User: This antibody Fv is designed against a DNA-binding Lrp family transcriptional regulator from Rhodobacterales. How does the starting design sit?

Target: MATCVFIQIRCKPGTTYSVADQIALREIHSELYSTSGDFDLLMKLYIPKGEDVGVYINDHLLDIEGIERSLTTMTFKVF

Starting design: VH: EVKLQESGPSLVKPSQTLSLTCSVTGDSITRRYWSWIRQFPGNRLEYMGFVMPDGDTSYNPSLKSRISITRDTSKNQYYLDLNSVTTEDTAVYYCANTARGYWGQGTTVTVSS VL: DIELTQSPATLSVTPGNSVSISCRASQSVTDKNIATDHFWYQQKSHESPRLLIKYATKRESGIPSRFSGSGSGTDFTLSINSVETEDLAVYFCQQVRARLITFGGGTKLEIK

Modelled complex:
């Protein structure tokens, strides 16, 4: 069963759309939104079964130019 | 498991339109970009274009005047139309998502009188 | 209009030896604010291409550790450490940049 996580992404000034575009090209998200507040993007993502969550995020997301920081929220149960 | 399968004619006459269908199972065509790629005799691969989740398209500039990529979300299929074909369009045609490494088996199309 | 130049076009190797395949982009893939990525594919005879390396350096799941990718900017390399007979194939680099996909001309790996 794939693990669902939510990731908030803060982008360097002027890079939000290029970061979103890179995420789209990599097709790592199930949902991706621009947001107000301390973060610029909110992403819903399913980690494939058998993958380490931290490794997967590092390998697929964190090398994208323009990301300043990210915050991952793990989920456990869907109601 | 995501599967892509090309279908369409194997022989098309010069000046006609080449029309192919890609059927996708195991994923929704509205969640990813889906591309058409062809491989000429001699192994050269050429990206033709793709359709995005929102329905917008991107085309190889060398084909822009002749190519159309469309989709039917209710059938989970996307399509290639290549107008005014010549023998130079003889190739193996693949539907693909190259970012995820998903490729169909390819369909050979010969353009000949 | 991006060109990817692969070299060599053909490579002949004895099993157990290591090889490298070069891919050079006509424009830098590190240009600021332009989404770009670099990939390597293997294609065996009568098969569809198989993804080996994504994001220039990350091996796809299930790919043997003897395959590795490196490089940045305009110069990218696929390395095959200790080539095996099953590695007989054509290898392609691929780039996505500004929502356009470009392939290299391919490198045919032959086994002696």
């Amino acid at each position: 069963m794939a693990t669902c996580v939510f990731i908030q992404i803060r982008c360097k000034p002027g890079t939000t759309y290029s970061v979103a575009d890179q995420i789209a090209l990599r097709e790592i998200h199930s949902e991706l939104y621009s947001t107000s507040g301390d973060f610029d993007l909110l992403m819903k993502l399913y980690i494939p079964k058998g993958e380490d969550v931290g490794v997967y995020i590092n390998d697929h997301l964190l090398d994208i130019e323009g990301i300043e920081r990210s915050l991952t929220t793990m989920t456990f149960k869907v109601f | 498991e995501v599967k892509l399968q090309e279908s369409g004619p194997s022989l098309v006459k010069p000046s006609q339109t080449l029309s192919l269908t890609c059927s996708v199972t195991g994923d929704s065509i509205t969640r990813r970009y889906w591309s058409w790629i062809r491989q000429f005799p001699g192994n050269r691969l050429e990206y033709m274009g793709f359709v995005m989740p929102d329905g917008d398209t991107s085309y190889n500039p060398s084909l822009k005047s002749r190519i159309s990529i469309t989709r039917d979300t209710s059938k989970n299929q996307y399509y290639l139309d290549l107008n005014s074909v010549t023998t130079e369009d003889t190739a193996v045609y693949y539907c693909a998502n190259t970012a995820r490494g998903y490729w169909g088996q390819g369909t050979t199309v010969t353009v000949s009188s | 209009d991006i060109e990817l130049t692969q070299s060599p076009a053909t490579l002949s190797v004895t099993p157990g030896n290591s090889v490298s395949i070069s891919c050079r982009a006509s424009q830098s893939v590190t240009d600021k604010n332009i989404a770009t990525d670099h990939f390597w594919y293997q294609q065996k005879s009568h098969e569809s291409p198989r993804l080996l390396i994504k994001y220039a350096t990350k091996r796809e799941s299930g790919i043997p550790s003897r395959f590795s990718g490196s490089g940045s900017g305009t110069d990218f390399t696929l390395s095959i450490n200790s080539v095996e007979t099953e590695d007989l194939a054509v290898y392609f680099c691929q780039q996505v940049r500004a929502r356009l996909i470009t392939f290299g001309g391919g490198t045919k790996l032959e086994i002696k």

Reply: It lies across the target helix carrying D21, Q22, L25 and R26, reaching loop residue E27 and helical D59 and H60. The heavy chain (HC) gathers around E27, while the light chain (LC) forms salt bridges with D21, R26 and D59. Binder residues are labelled HC or LC and numbered sequentially along each chain; unlabelled ones belong to the target. All structures and binding effects here are computed estimates, not measurements.

User: What does LC N33→G/R99→I do?

Reply: It ranks worse, so the starting design remains the baseline. LC R99, in CDR-L3, forms a salt bridge with D21 that isoleucine cannot make, while LC N33, in CDR-L1, only grazes G14, T15 and S18. The lost charge is a plausible cause, but the variant has no reliable pose from which to read new contacts.

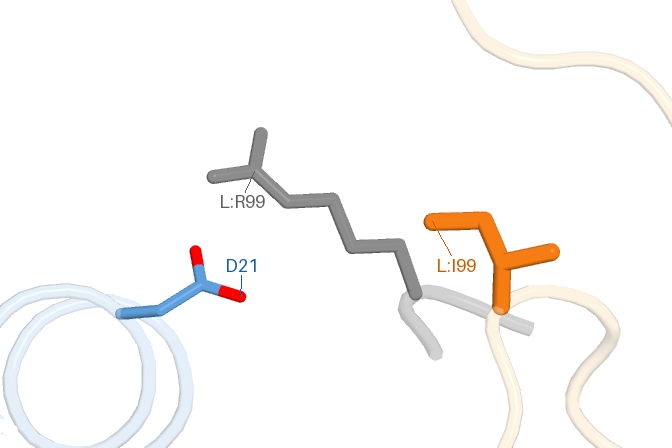
LC R99→I near target D21, overlaid on the baseline pose, with the old side chain gray, the new one orange and target residues blue. Only one of the repeated predictions is pictured each time, with dashes for its possible hydrogen bonds; some don't hold up in repeat predictions, and the text doesn't count them.

User: And HC N97→D/LC N33→T/LC Y55→D?

Reply: Predicted binding is reduced. HC N97, in CDR-H3, hydrogen-bonds to E27, and LC Y55, in CDR-L2, rests against R26 and H60. The variant's placement is uncertain, but aspartates could face repulsion from E27 and D59. The swap at the lightly engaged LC N33 cannot be judged separately.

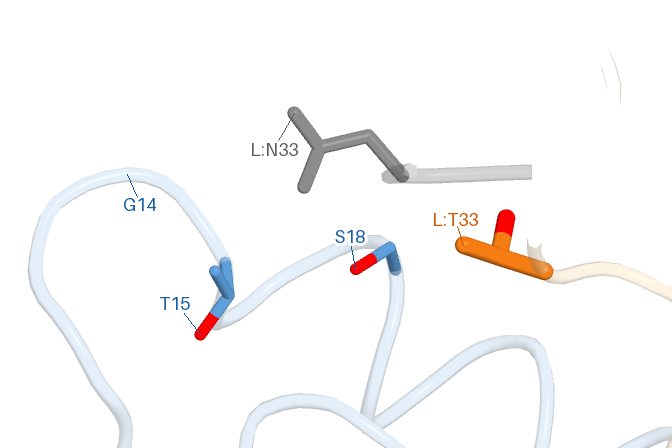
LC N33→T near target G14, T15 and S18, overlaid on the baseline pose.

User: How does LC Y55→T/S61→H fare?

Reply: This pair is predicted to impair binding, and its docking is unresolved. Threonine probably cannot cover R26 and H60 as the tyrosine ring does. LC S61, also in CDR-L2, has no lasting target contact to lose, though histidine could have effects of its own.

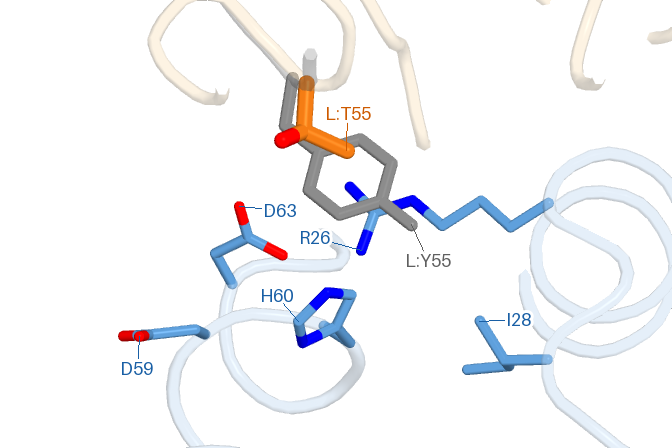
LC Y55→T with target R26, D59 and H60.

User: What about HC N97→Y/LC R99→T?

Reply: It ranks worse too. Tyrosine puts a bulky ring where a small amide hydrogen-bonds to E27, and threonine gives up the charge facing D21. Either could explain why no dependable pose emerges.

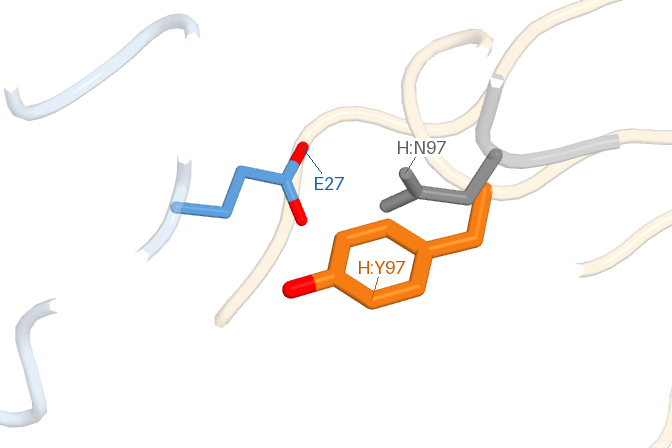
HC N97→Y near target E27, overlaid on the baseline pose.

User: What happens with HC Y33→F/D56→Y?

Reply: The swaps are predicted to diminish binding. HC Y33, in CDR-H1, lies against L25 and E27 and hydrogen-bonds to E27 through its backbone. Phenylalanine removes only the hydroxyl, and HC D56, in CDR-H2, has no regular target contact. With the new pose uncertain, the contacts leave this result unexplained.

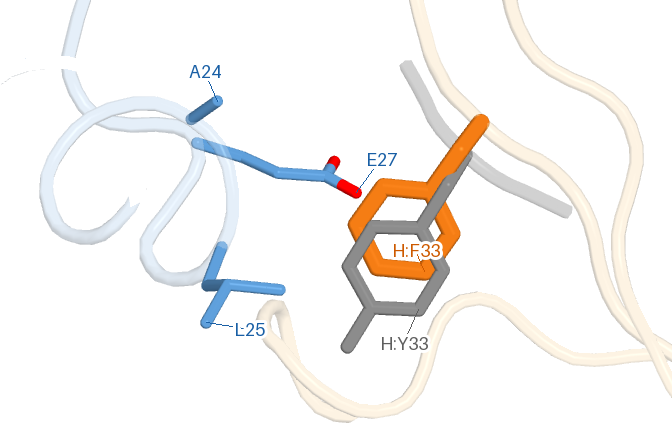
HC Y33→F near target A24, L25 and E27, overlaid on the baseline pose.

User: And LC Y55→L/S61→N?

Reply: Predicted binding is reduced, with no trustworthy placement. Leucine is hydrophobic but lacks the flat aromatic face that suits arginine and histidine, so it may fit R26 and H60 poorly. The accompanying swap at LC S61 prevents a clean comparison.

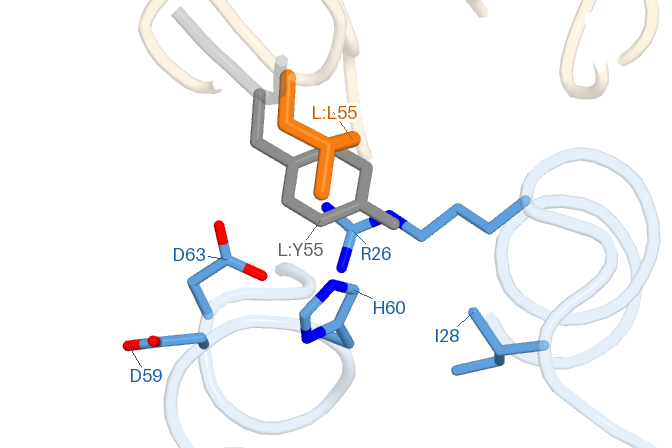
LC Y55→L with target R26, D59 and H60.

User: What comes of HC Y33→R/LC T36→K?

Reply: The variant ranks worse and cannot be placed reliably. Arginine might seem to suit E27, but HC position 33 also faces hydrophobic L25, where a charge may be unwelcome. LC T36 hydrogen-bonds to Q22 through its backbone, so lysine could disturb that bond indirectly by shifting CDR-L1.

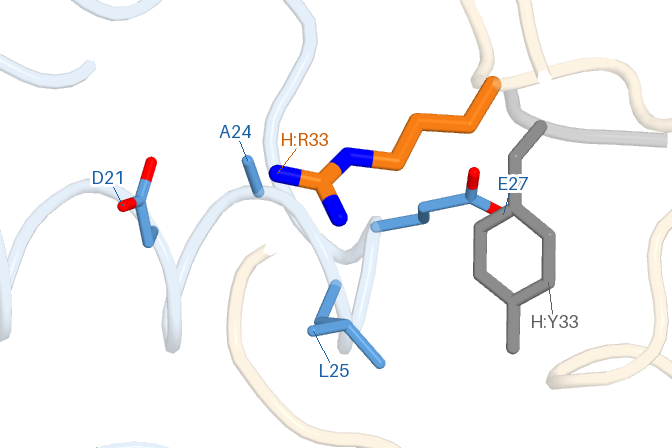
HC Y33→R with target D21, L25 and E27.

User: How about LC Y55→N/R99→M?

Reply: This is predicted to impair binding. Asparagine gives up the ring against R26 and H60, and methionine keeps much of arginine's length without its charge for D21. Both losses are plausible causes, though the new contacts are uncertain.

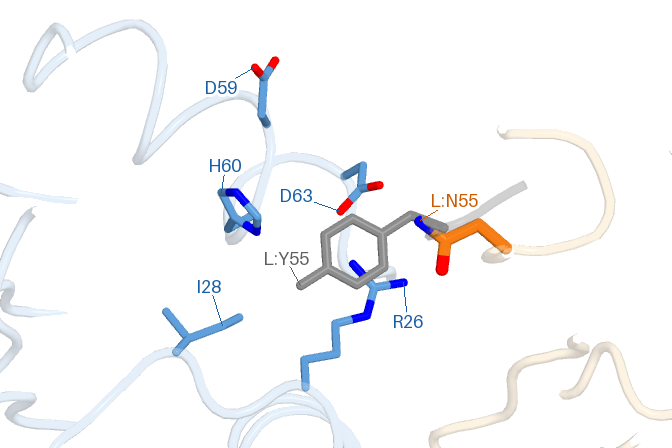
LC Y55→N with target R26, D59 and H60.

User: And HC Y33→K/LC D37→W?

Reply: It ranks worse, leaving the starting design as the baseline. LC D37, in CDR-L1, hydrogen-bonds to Q22 and forms a salt bridge with R26. Tryptophan is bulky and uncharged, while lysine brings a charge near L25. Either may contribute to the unresolved docking.

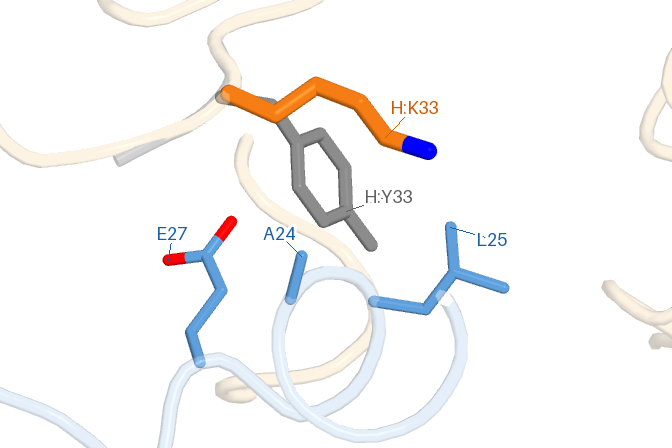
HC Y33→K near target A24, L25 and E27, overlaid on the baseline pose.

User: What does HC Y33→I/LC A35→P do?

Reply: It is predicted to boost binding greatly and becomes the baseline. HC I33 keeps the contacts with L25 and E27, including the backbone hydrogen bond. In CDR-L1, alanine touches D21 and Q22, whereas proline sits against S18 and Q22, and LC T36 loses its backbone bond to Q22. Isoleucine may fit L25 more snugly, and proline may stiffen the loop, but neither can be credited alone.

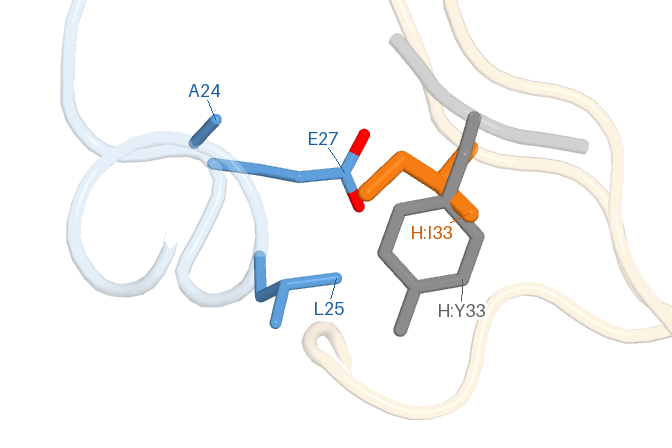
HC Y33→I with target A24, L25 and E27.

User: What about LC I34→V/I101→F?

Reply: Predicted binding is essentially unchanged, and neither swap is kept. These positions, in CDR-L1 and CDR-L3, make no persistent target contact before or after, which fits the neutral result.

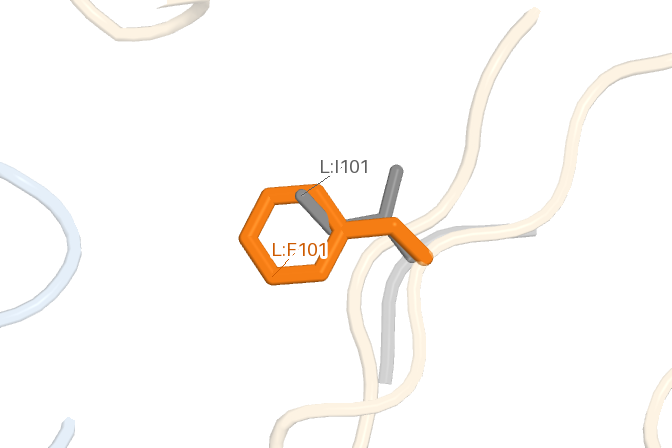
LC I101→F, with no target residue close enough to draw.

User: And HC I33→Y/HC A99→S/LC D37→N?

Reply: The combination ranks far worse, with no dependable pose. It restores tyrosine beside L25 and E27, adds a hydroxyl where HC A99 skims L25, R26 and E27, and removes the charge that pairs LC D37 with R26. The lost salt bridge is a reasonable suspect, but this round does not isolate it or the return to tyrosine.

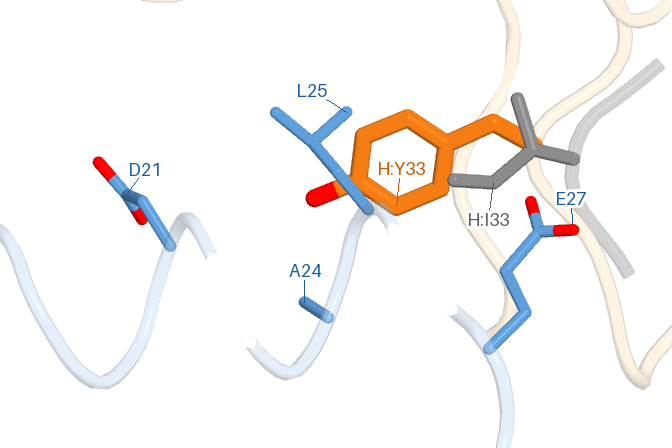
HC I33→Y with target D21, L25 and E27.

User: How does HC R32→H/LC R99→K fare?

Reply: Predicted binding is sharply reduced, and the placement is uncertain. HC R32, in CDR-H1, lies against E27, and histidine is shorter and mostly neutral. LC R99 now touches L25 as well as pairing with D21. Lysine keeps the charge, so either arginine's reach and shape matter there, or the histidine does the damage, or both.

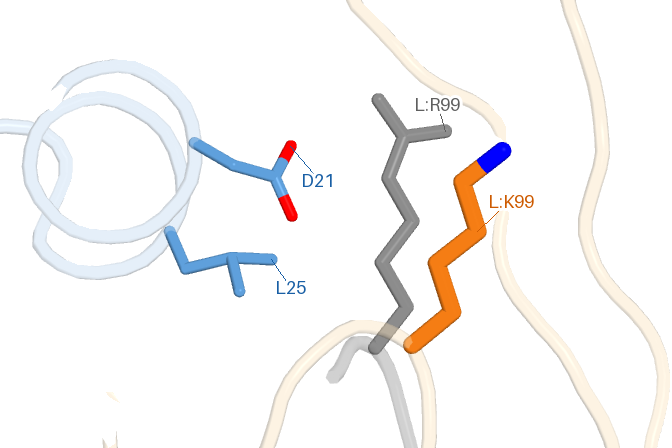
LC R99→K near target D21 and L25, overlaid on the baseline pose.

User: What happens with HC R100→Y/LC Y55→F?

Reply: It is predicted to impair binding severely. HC R100, in CDR-H3, hydrogen-bonds to the backbone of E27, which tyrosine may not reproduce. Phenylalanine keeps the ring that in LC Y55 now meets R26, D59 and H60, but drops the hydroxyl. With both swaps together and no reliable pose, the hydroxyl's importance stays open.

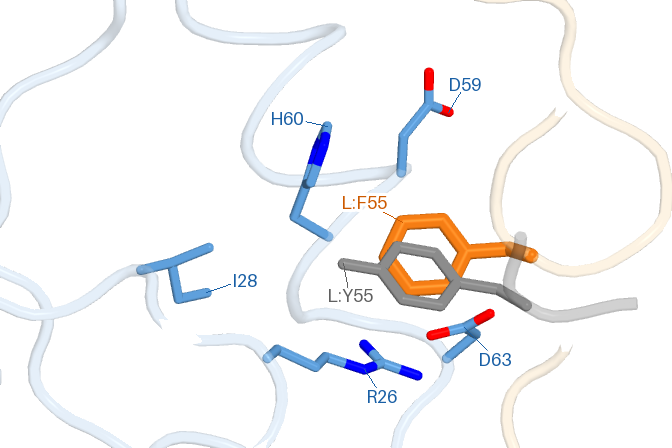
LC Y55→F with target R26, D59 and H60.

User: And LC D37→Q/Y55→T?

Reply: This pair ranks far worse. Both original residues engage R26, aspartate through its charge and tyrosine through its ring. Glutamine and threonine offer neither feature, which may be why the variant finds no convincing position.

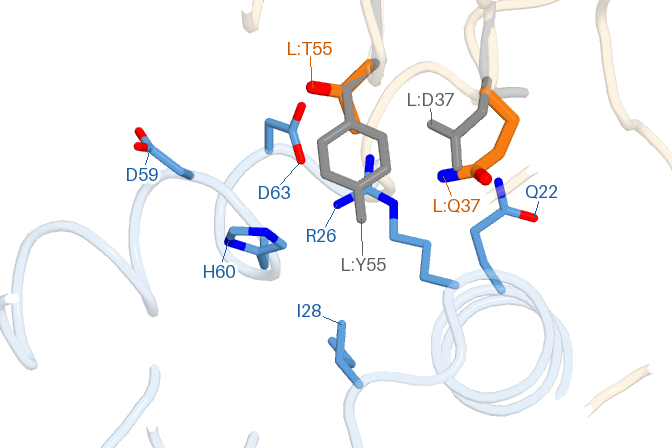
LC D37→Q/Y55→T near target Q22, R26, D59 and H60, overlaid on the baseline pose.

User: What about HC I33→T/LC R99→Y?

Reply: The swaps are predicted to diminish binding greatly, so the baseline stands. Threonine is branched like isoleucine but offers L25 less hydrophobic surface, and tyrosine cannot form the salt bridge with D21. These are inferences, since the new pose is unresolved.

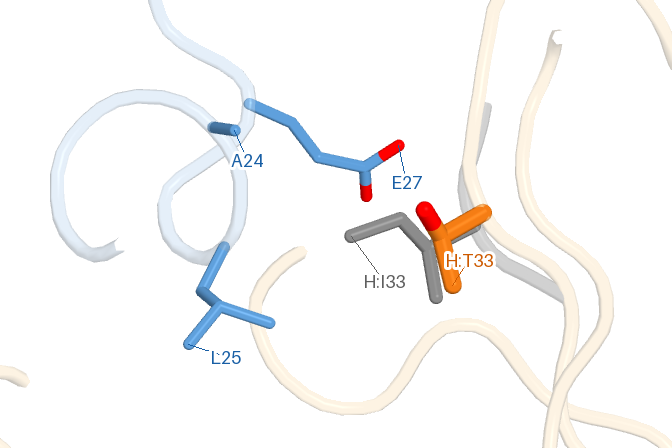
HC I33→T near target A24, L25 and E27, overlaid on the baseline pose.

User: What does LC I34→V/H38→Y do?

Reply: Predicted binding is improved, and both swaps enter the baseline. Neither CDR-L1 position holds a target contact before or after. Elsewhere, HC R100 gains a salt bridge with E27, LC N33 settles against T15, and the backbone of LC V96 hydrogen-bonds to Q22. The effect looks indirect, perhaps through loop shape. The valine appears earlier in a neutral pair, which hints at the tyrosine without isolating it.

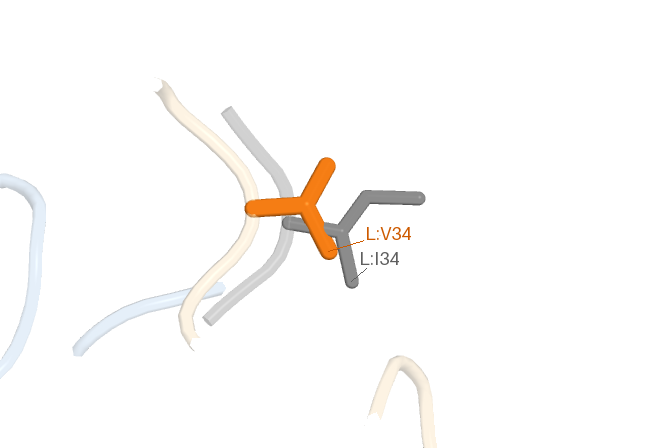
LC I34→V, with no target residue close enough to draw.

User: And HC A99→Y/LC T30→L/LC I101→F?

Reply: It ranks better and becomes the baseline. HC A99, in CDR-H3, touches E27 in the previous baseline, whereas tyrosine lies against L25 and R26 and hydrogen-bonds to Q22. LC position 30, in CDR-L1, still has no firm target contact, and LC F101 just brushes L25. LC N33 gains a hydrogen bond to K12, while LC V96 loses its bond to Q22. A ring with a polar tip suits this mixed surface and may drive the gain, though the swaps come together.

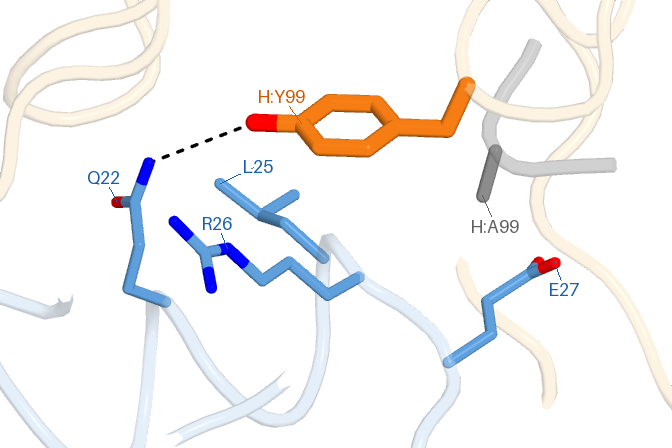
HC A99→Y with target Q22, L25, R26 and E27.

User: Which design is best overall?

Reply: The one carrying HC Y33→I/A99→Y and LC T30→L/I34→V/A35→P/H38→Y/I101→F. It ranks far better than the start, and its interface is predicted with confidence.

Final design: VH: EVKLQESGPSLVKPSQTLSLTCSVTGDSITRRIWSWIRQFPGNRLEYMGFVMPDGDTSYNPSLKSRISITRDTSKNQYYLDLNSVTTEDTAVYYCANTYRGYWGQGTTVTVSS VL: DIELTQSPATLSVTPGNSVSISCRASQSVLDKNVPTDYFWYQQKSHESPRLLIKYATKRESGIPSRFSGSGSGTDFTLSINSVETEDLAVYFCQQVRARLFTFGGGTKLEIK

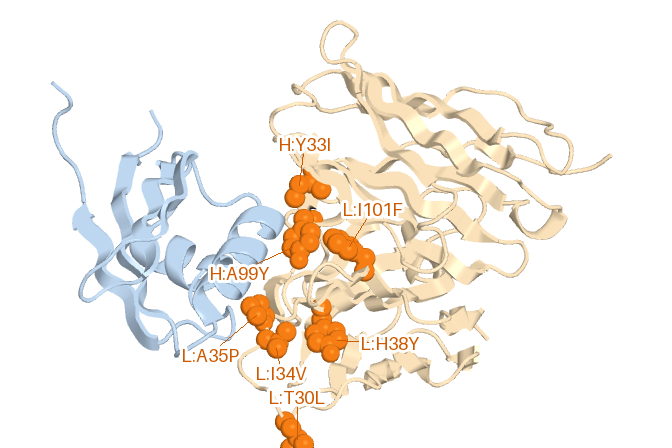
The final complex, with the target pale blue, the binder pale orange and side chains that differ from the start as orange spheres.

User: What does this target want from a binder?

Reply: The predictions favor hydrophobic cover for the helix around L25, with matched charges on either side. HC I33, F50 and Y99 cover L25, and the tyrosine also reaches Q22 and R26. E27 is met by the amide of HC N97, the positive charge of HC R100, the side chain of HC R32 and the backbone of HC I33.

On the light chain, they favor arginine at LC 99 for D21, aspartate at LC 37 for R26 and Q22, and tyrosine at LC 55 against R26 and H60, with LC K58 beside D59. CDR-L1 extends the interface: compact LC P35 meets S18, Q22 and I64, LC N33 hydrogen-bonds to K12, and the backbone of LC T36 bonds to E65.

The swaps to avoid are those that remove the LC R99 or LC D37 charge, replace LC Y55, disturb the residues around E27, or put a charged or small polar side chain at HC 33. Even conservative replacements appear in variants that rank worse. Because every round combines swaps, these preferences describe the overall pattern more securely than any single residue.